Nanobody designs against a DUF4268 domain-containing protein

Target, a DUF4268 domain-containing protein from Bacteroidota: MEFWTRFKDKLALTRKINSLQTPRPQYWYDISLGKSYFTLSNICNTEQNTVGIRVYVGNKIAPVVFPYLENRKEEIEDLIGLPLQWDPNPDNRDKIILLAHSTDFDDKILVDEALNWLVDYTIKFREVFSRIIREMRITNIE

Starting nanobody, numbered sequentially along the chain: EVQLVESGGGVVQPGGSLRLSCVASRITFSSTVFAWYRQTPGNQRDWLATIFISGNTYYADSVKGRFTVSRDNAKNTVYLQMNSLRPEDTALYYCRDQNYLYWGQGTLVTVSS

Computed backbone of the complex, before any changes:
């Protein structure tokens, strides 16, 4: 899909993320956070006219890691600069933290804005959550 | 240890313009996201605008179209250009480092006829 190719190209120009996967025609694009079961996912939903960023916490680590993150919710939201959706699927064993953004995929100006928004907040999310992962390792929370 | 110093506040008539400056020190400025907030007495600080390292900007609805945030990495300075000022824009204006959550001391803007 052209959208993820444009996203990857814009993200690469920032030089803030040095390992970028090849784009595929799918509704998501993953960025590594450097820890197993801990993924930063970018979402493109053309039917609902939304883009989004989610932190994915796999069920293997979620019972320990997700409460740790929740205890720091106010700090994390303050660092990101926006309120986030915490655990929107409470029946799932995998846990998600989500930020969504409305757009219009029929409007080229709004699509370019959505791409710029995704790049800005992907870098911000990666910076914030990579710092938190390092702090968890120092305190032996895995 | 990060220091943020706002300046450029003052008294202005409704419909007037002001440009605020925020000089940052002891910081890697080009890698820092900055925001502007304002505060009226008895209220929490309200977010106004954010400028990312990309140069992209985002605004609260209350100021969109009237306020413009910009940055000059060579001068370690963030600006807030405020146009079409209204009496409700009277507040203390704060610059903020969004990476480490440091606040400046604030600069007062008064809009009165």

All structures and binding outcomes described here were computed predictions, not measurements.

Step 1. Bearing F52->H + I53->Q + N56->A + Q98->Y, the binder was predicted to bind far less strongly than its parent, the starting design. In the parent's CDR2, F52 lay against target D120 and Y121, I53 against target K16, and N56 hydrogen-bonded to target D120. In CDR3, Q98 bonded to the target's D78 backbone and K124. The variant could not be placed reliably, and no single edit could be blamed.

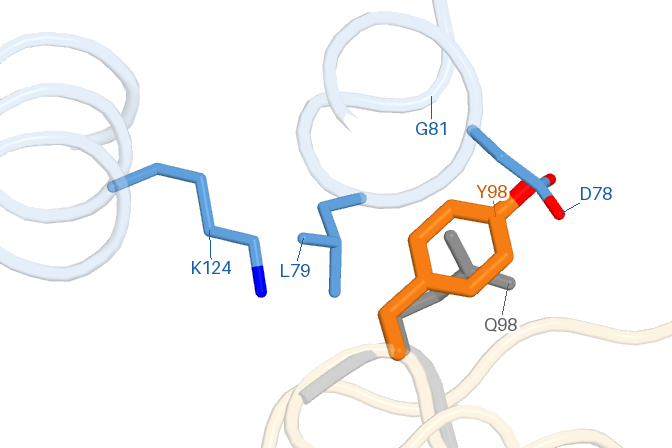
Q98->Y overlaid on the parent's pose, with the old side chain gray, the new one orange, and target D78, L79, G81 and K124 blue. In every panel, a dashed line is a polar contact in that particular model; the text counts only contacts that most of the models share.

Step 2. Y100->R, compared with the parent, was predicted to reduce affinity. Y100 in CDR3 had only grazed target R131, and the variant had no dependable pose. Repulsion between the two arginines is a plausible cause.

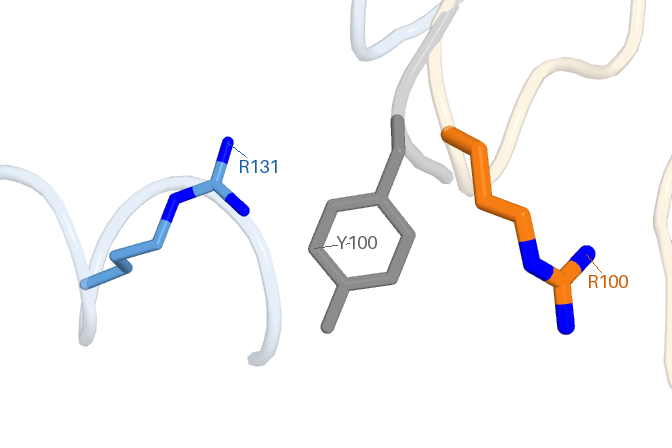
Y100->R beside target R131.

Step 3. The complex with the binder bearing S31->E + I53->V + Y58->K + R96->K was predicted to be far looser than the parent's. Y58 in CDR2 had rested on target W117 and hydrogen-bonded to target D120, while R96 in CDR3 formed a salt bridge with target D78. S31 and I53 lay by target K16. No clear pose emerged, perhaps because lysine reproduces neither tyrosine's ring nor arginine's bonding geometry.

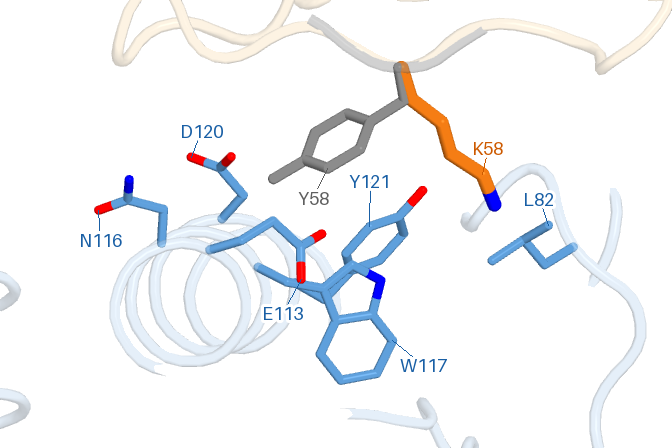
Y58->K on the parent's pose, with target L82, E113, N116, W117, D120 and Y121.

Step 4. Bearing F52->Y, the binder was predicted to bind much less strongly. The edit added only a hydroxyl to the ring lying against target D120 and Y121, yet left the pose uncertain. The site may lack room for that group or penalize burying it.

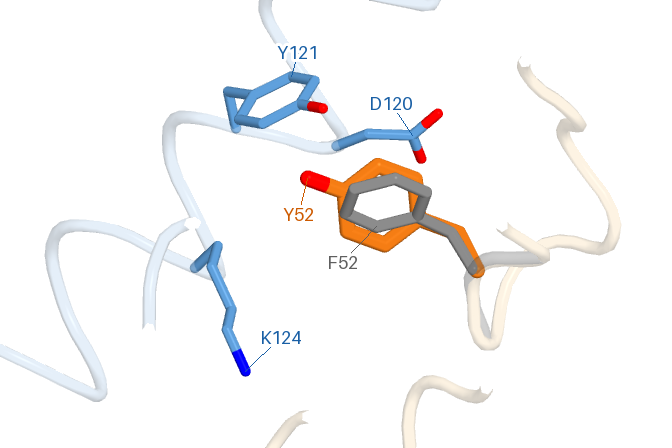
F52->Y on the parent's pose, with target D120, Y121 and K124.

Step 5. V33->I + I53->P + Q98->K + Y100->E was predicted to roughly preserve affinity, and the parent was retained. I33 in CDR1 gained packing against target K124, and K98 kept the glutamine's hydrogen bonds while adding a salt bridge to target D78. E100 only brushed target R131. However, P53 gave up the contact with target K16, and binder N99 lost its bond to target K124. Gains and losses may have cancelled.

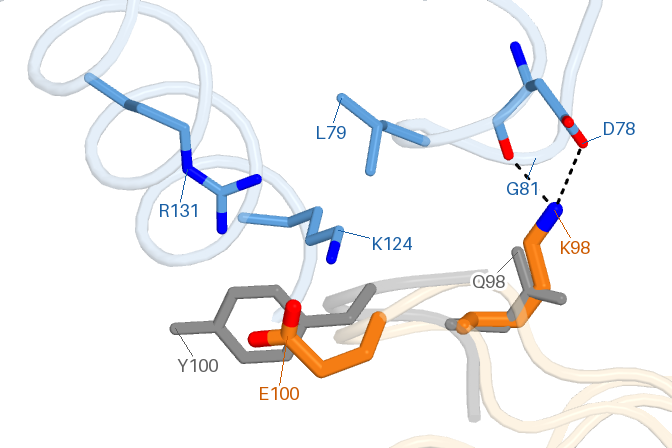
Q98->K + Y100->E with target D78, L79, G81, K124 and R131.

Step 6. With F52->K, the modelled complex was far looser than the parent's. No reliable pose replaced the ring's packing on target D120 and Y121. Although lysine could in principle pair with that aspartate, the site appeared to need a nonpolar ring more than an opposite charge.

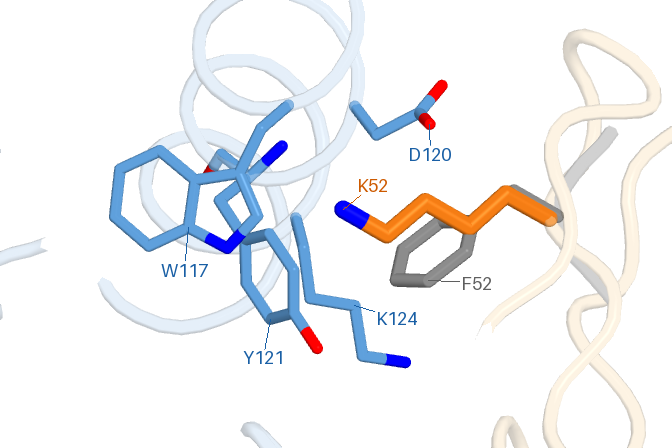
F52->K on the parent's pose, with target W117, D120, Y121 and K124.

Step 7. Bearing S31->D + N56->S + Q98->N + L101->G, the binder was expected to bind less strongly. L101 in CDR3 had covered target D78 and L79, which glycine has no side chain to do. The shorter residues at 56 and 98 might also have fallen short of target D120 and D78. With the pose unsettled, these explanations could not be separated.

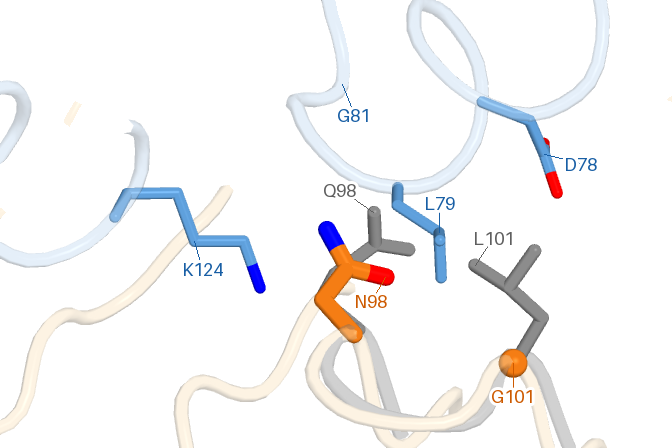
Q98->N + L101->G with target D78, L79, G81 and K124.

Step 8. S31->T + S54->D + Y58->R + N99->Q was predicted to reduce affinity sharply. S54 and Y58 had hydrogen-bonded to target D120, and N99 to target K124. The new contacts were unresolved, but placing an acid beside target D120 and removing the ring from target W117 were both plausible costs.

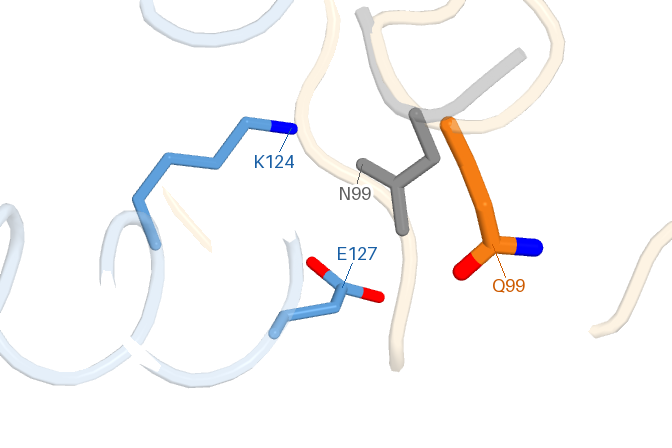
N99->Q on the parent's pose, with target K124 and E127.

Step 9. With N99->K, the computed complex was about as tight as the parent's, and the edit was not kept. The bond to target K124 disappeared, and the lysine found no steady partner. Binder I53, S54 and N56 lost contacts with target K16 or D120, while binder Y37, W47 and N56 gained contacts with target G81, L82 and N116, respectively. This rearrangement may have offset the losses.

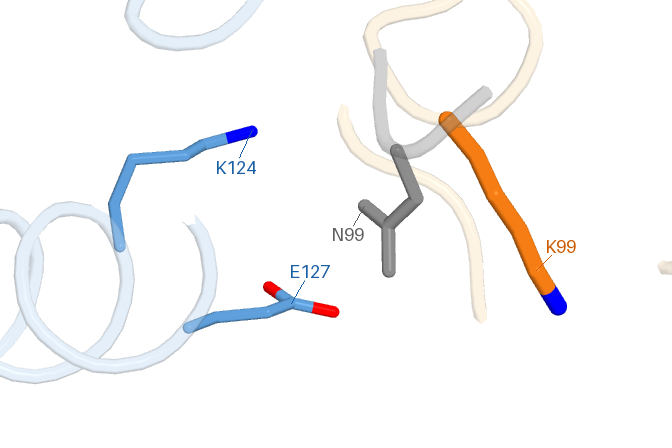
N99->K with target K124 and E127.

Step 10. Bearing I53->P + T57->A + Q98->R + Y100->L, the binder was predicted to bind far less strongly. It had no trustworthy pose. Since P53 had appeared without net harm in step 5 and T57 made no steady contact, suspicion fell on R98 and L100, at positions that had faced target D78 and R131. Neither was tested alone.

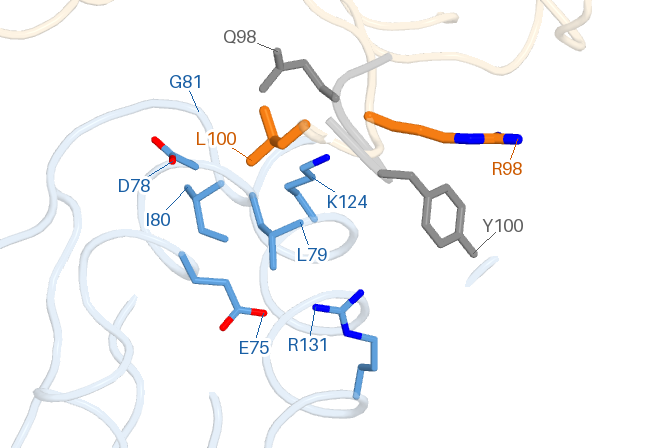
Q98->R + Y100->L with target E75, D78, L79, I80, G81, K124 and R131.

Step 11. S54->N + N56->R + R96->E + L101->I, compared with the parent, was predicted to lower affinity greatly. The edits altered hydrogen-bond partners of target D120, the salt-bridge partner of target D78 and the packing against target L79. The variant's placement was uncertain, but the charge reversal at 96 could have turned attraction to target D78 into repulsion.

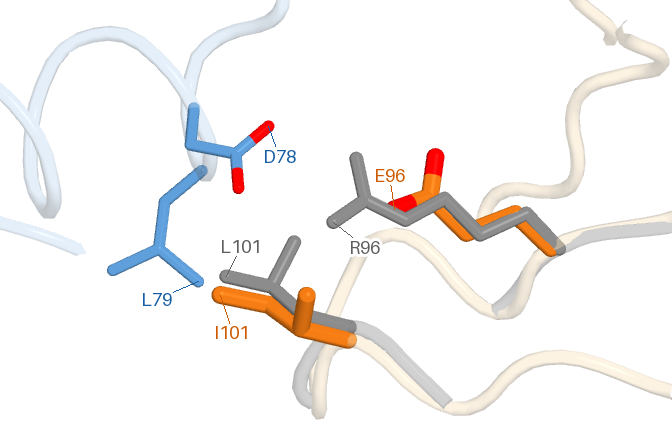
R96->E + L101->I on the parent's pose, with target D78 and L79.

Step 12. The complex with the binder bearing S31->T + F52->I + I53->F + Y58->F was modelled as much looser than the parent's. Position 52 lost the ring that met target Y121, and position 58 lost the hydroxyl suited to bonding with target D120. No firm pose was found, suggesting that hydrophobic character alone was not enough in CDR2.

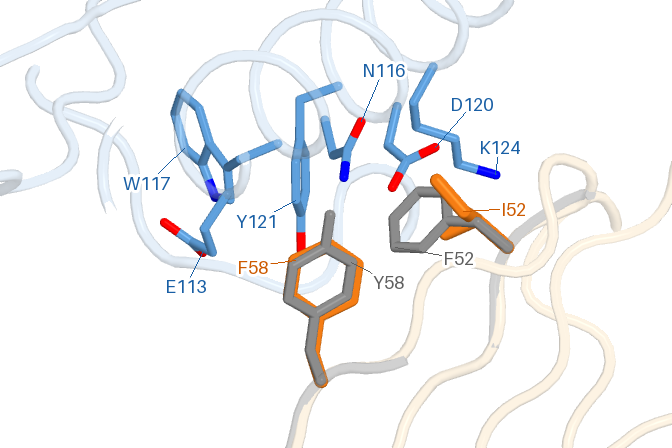
F52->I + Y58->F on the parent's pose, with target E113, N116, W117, D120, Y121 and K124.

Step 13. Bearing N56->R, the binder was expected to bind far less strongly. The asparagine had both touched and hydrogen-bonded to target D120, whereas the arginine variant could not be positioned with confidence. Despite its complementary charge, arginine may be too long for this close contact.

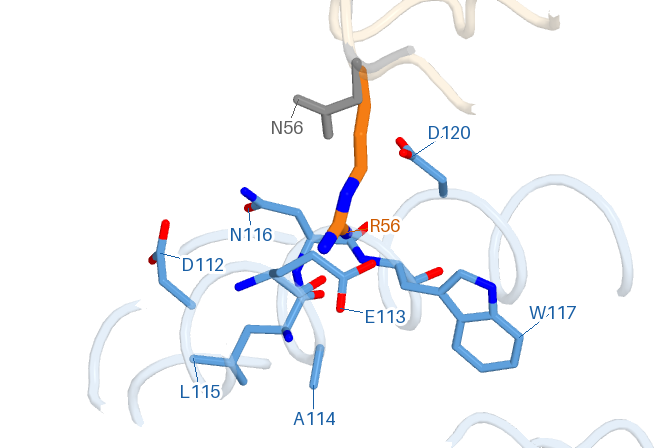
N56->R on the parent's pose, with target D112 through W117 and D120.

Step 14. I53->W + S54->H + N56->A + L101->A was predicted to reduce affinity steeply. Bulky rings replaced smaller residues facing target K16 and D120, while the alanines removed a hydrogen-bonding group at target D120 and most of the side chain covering target D78 and L79. The pose was unresolved, so crowding and lost contacts both remained possible causes.

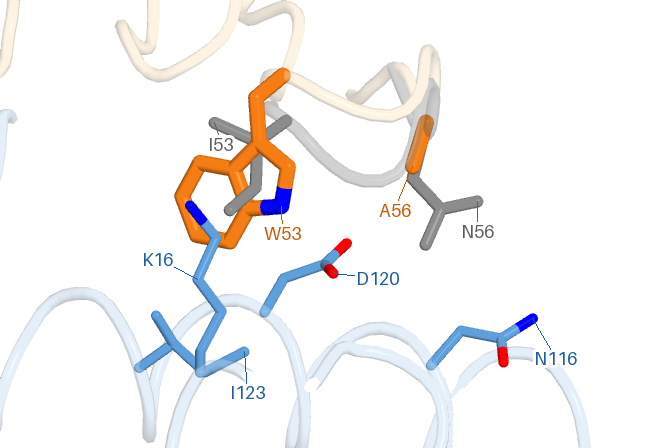
I53->W + N56->A with target K16, N116, D120 and I123.

Step 15. With T50->V + T57->A + Q98->K + Y100->E, the complex was predicted to be tighter, and this design became the parent. K98 again added a salt bridge to target D78 while preserving the hydrogen bonds at that position. V50 lightly touched target Y121, E100 grazed target R131, and A57 made no steady contact. Unlike in step 5, binder N99 kept its bond to target K124. The salt bridge was the clearest new interaction, but its contribution was not isolated.

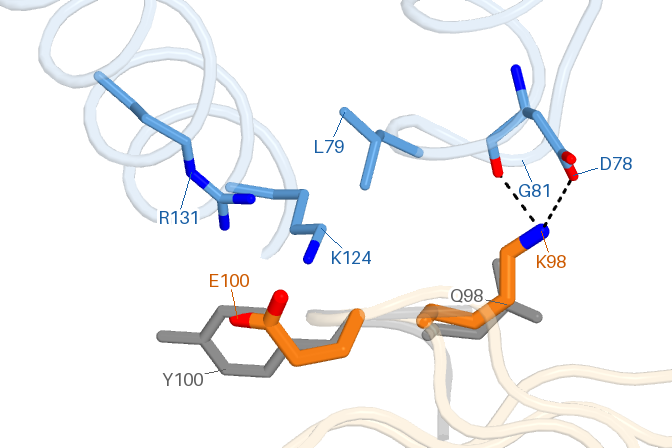
Q98->K + Y100->E with target D78, L79, G81, K124 and R131.

Step 16. Bearing V33->S, the binder was predicted to bind much less strongly than the new parent. V33 had only skimmed target K124, too little to explain the drop or the variant's lack of a reliable pose. The valine may instead have supported neighbouring binder side chains, a role that the similarly nonpolar isoleucine could have filled in step 5.

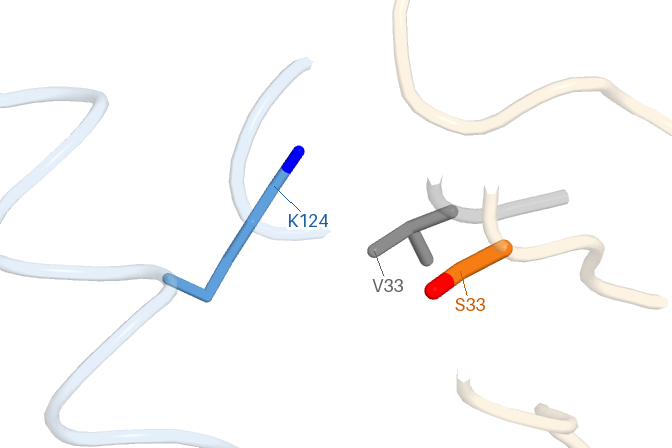
V33->S beside target K124.

Step 17. Y58->F, compared with the parent, was predicted to reduce affinity greatly. Y58 had nestled against target W117, D120 and Y121, hydrogen-bonding to the target's W117 backbone and D120. Removing just the hydroxyl left no dependable pose, which suggested that these bonds anchored the ring.

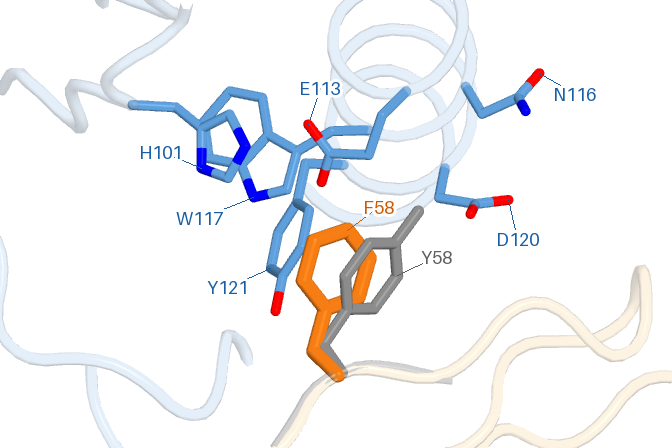
Y58->F on the parent's pose, with target H101, E113, N116, W117, D120 and Y121.

Step 18. The complex with the binder bearing I53->P was predicted to be tighter than the parent's, and the edit was kept. I53 had leaned on target K16, whereas P53 made no steady contact, so the local contacts did not explain the gain. Proline may have stiffened CDR2 in a useful shape, a benefit that accompanying edits could have masked in steps 5 and 10.

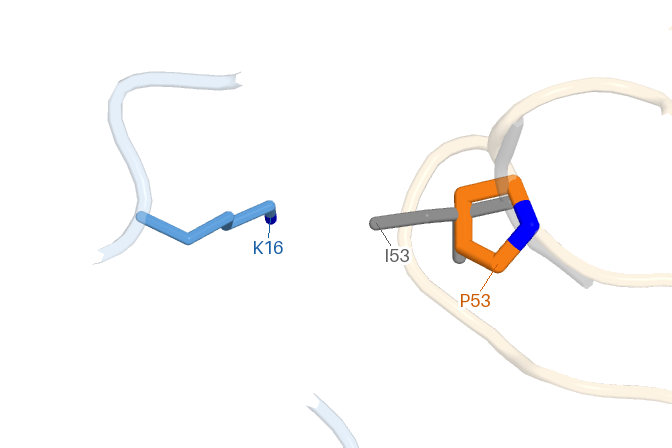
I53->P beside target K16.

The best design overall carried T50->V + I53->P + T57->A + Q98->K + Y100->E. It was predicted to bind far more strongly than the starting nanobody, with moderate confidence in the modelled interface.

Final sequence: EVQLVESGGGVVQPGGSLRLSCVASRITFSSTVFAWYRQTPGNQRDWLAVIFPSGNAYYADSVKGRFTVSRDNAKNTVYLQMNSLRPEDTALYYCRDKNELYWGQGTLVTVSS

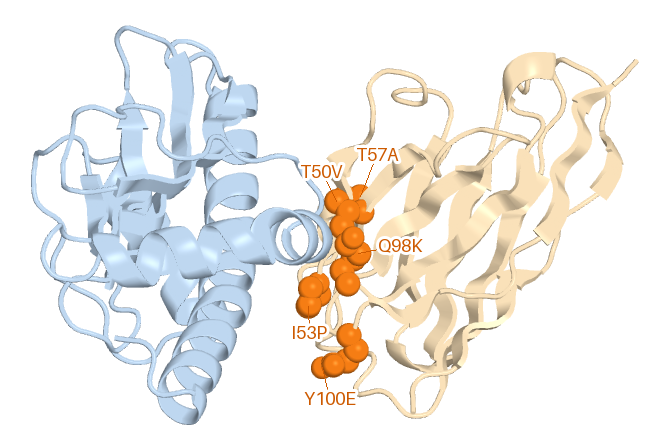
The final complex, with the target pale blue, the binder pale orange, and side chains that differ from the start as orange spheres.

The predictions favored a binder that gripped two helical patches on the target. At target W117, D120 and Y121, they favored a close fit from CDR2: phenylalanine at 52, tyrosine with its hydroxyl at 58, and small hydrogen-bonding residues at 54 and 56. Single edits supported this at 52, 56 and 58, while S54 was changed only in combination. Proline was preferred at 53, and a branched nonpolar residue at 33 in CDR1, although neither needed much target contact.

At target D78, L79, K124 and R131, the predictions favored complementary charges and packing from CDR3. In the final model, binder R96 and K98 formed salt bridges with target D78, and binder E100 with target R131. Binder L101 covered target D78 and L79. Binder N99 hydrogen-bonded to target K124 and, through its backbone, to target R131, though lysine had been tolerated at 99.

The predictions argued against tyrosine or lysine at binder position 52, phenylalanine at 58, serine at 33, and arginine at 56 or 100. Less directly, combined edits cautioned against an acid at 54 or 96 and against shortening L101. Added positive charge featured in the best design opposite target D78, but every variant that placed lysine or arginine opposite target D120 was predicted to bind far more weakly.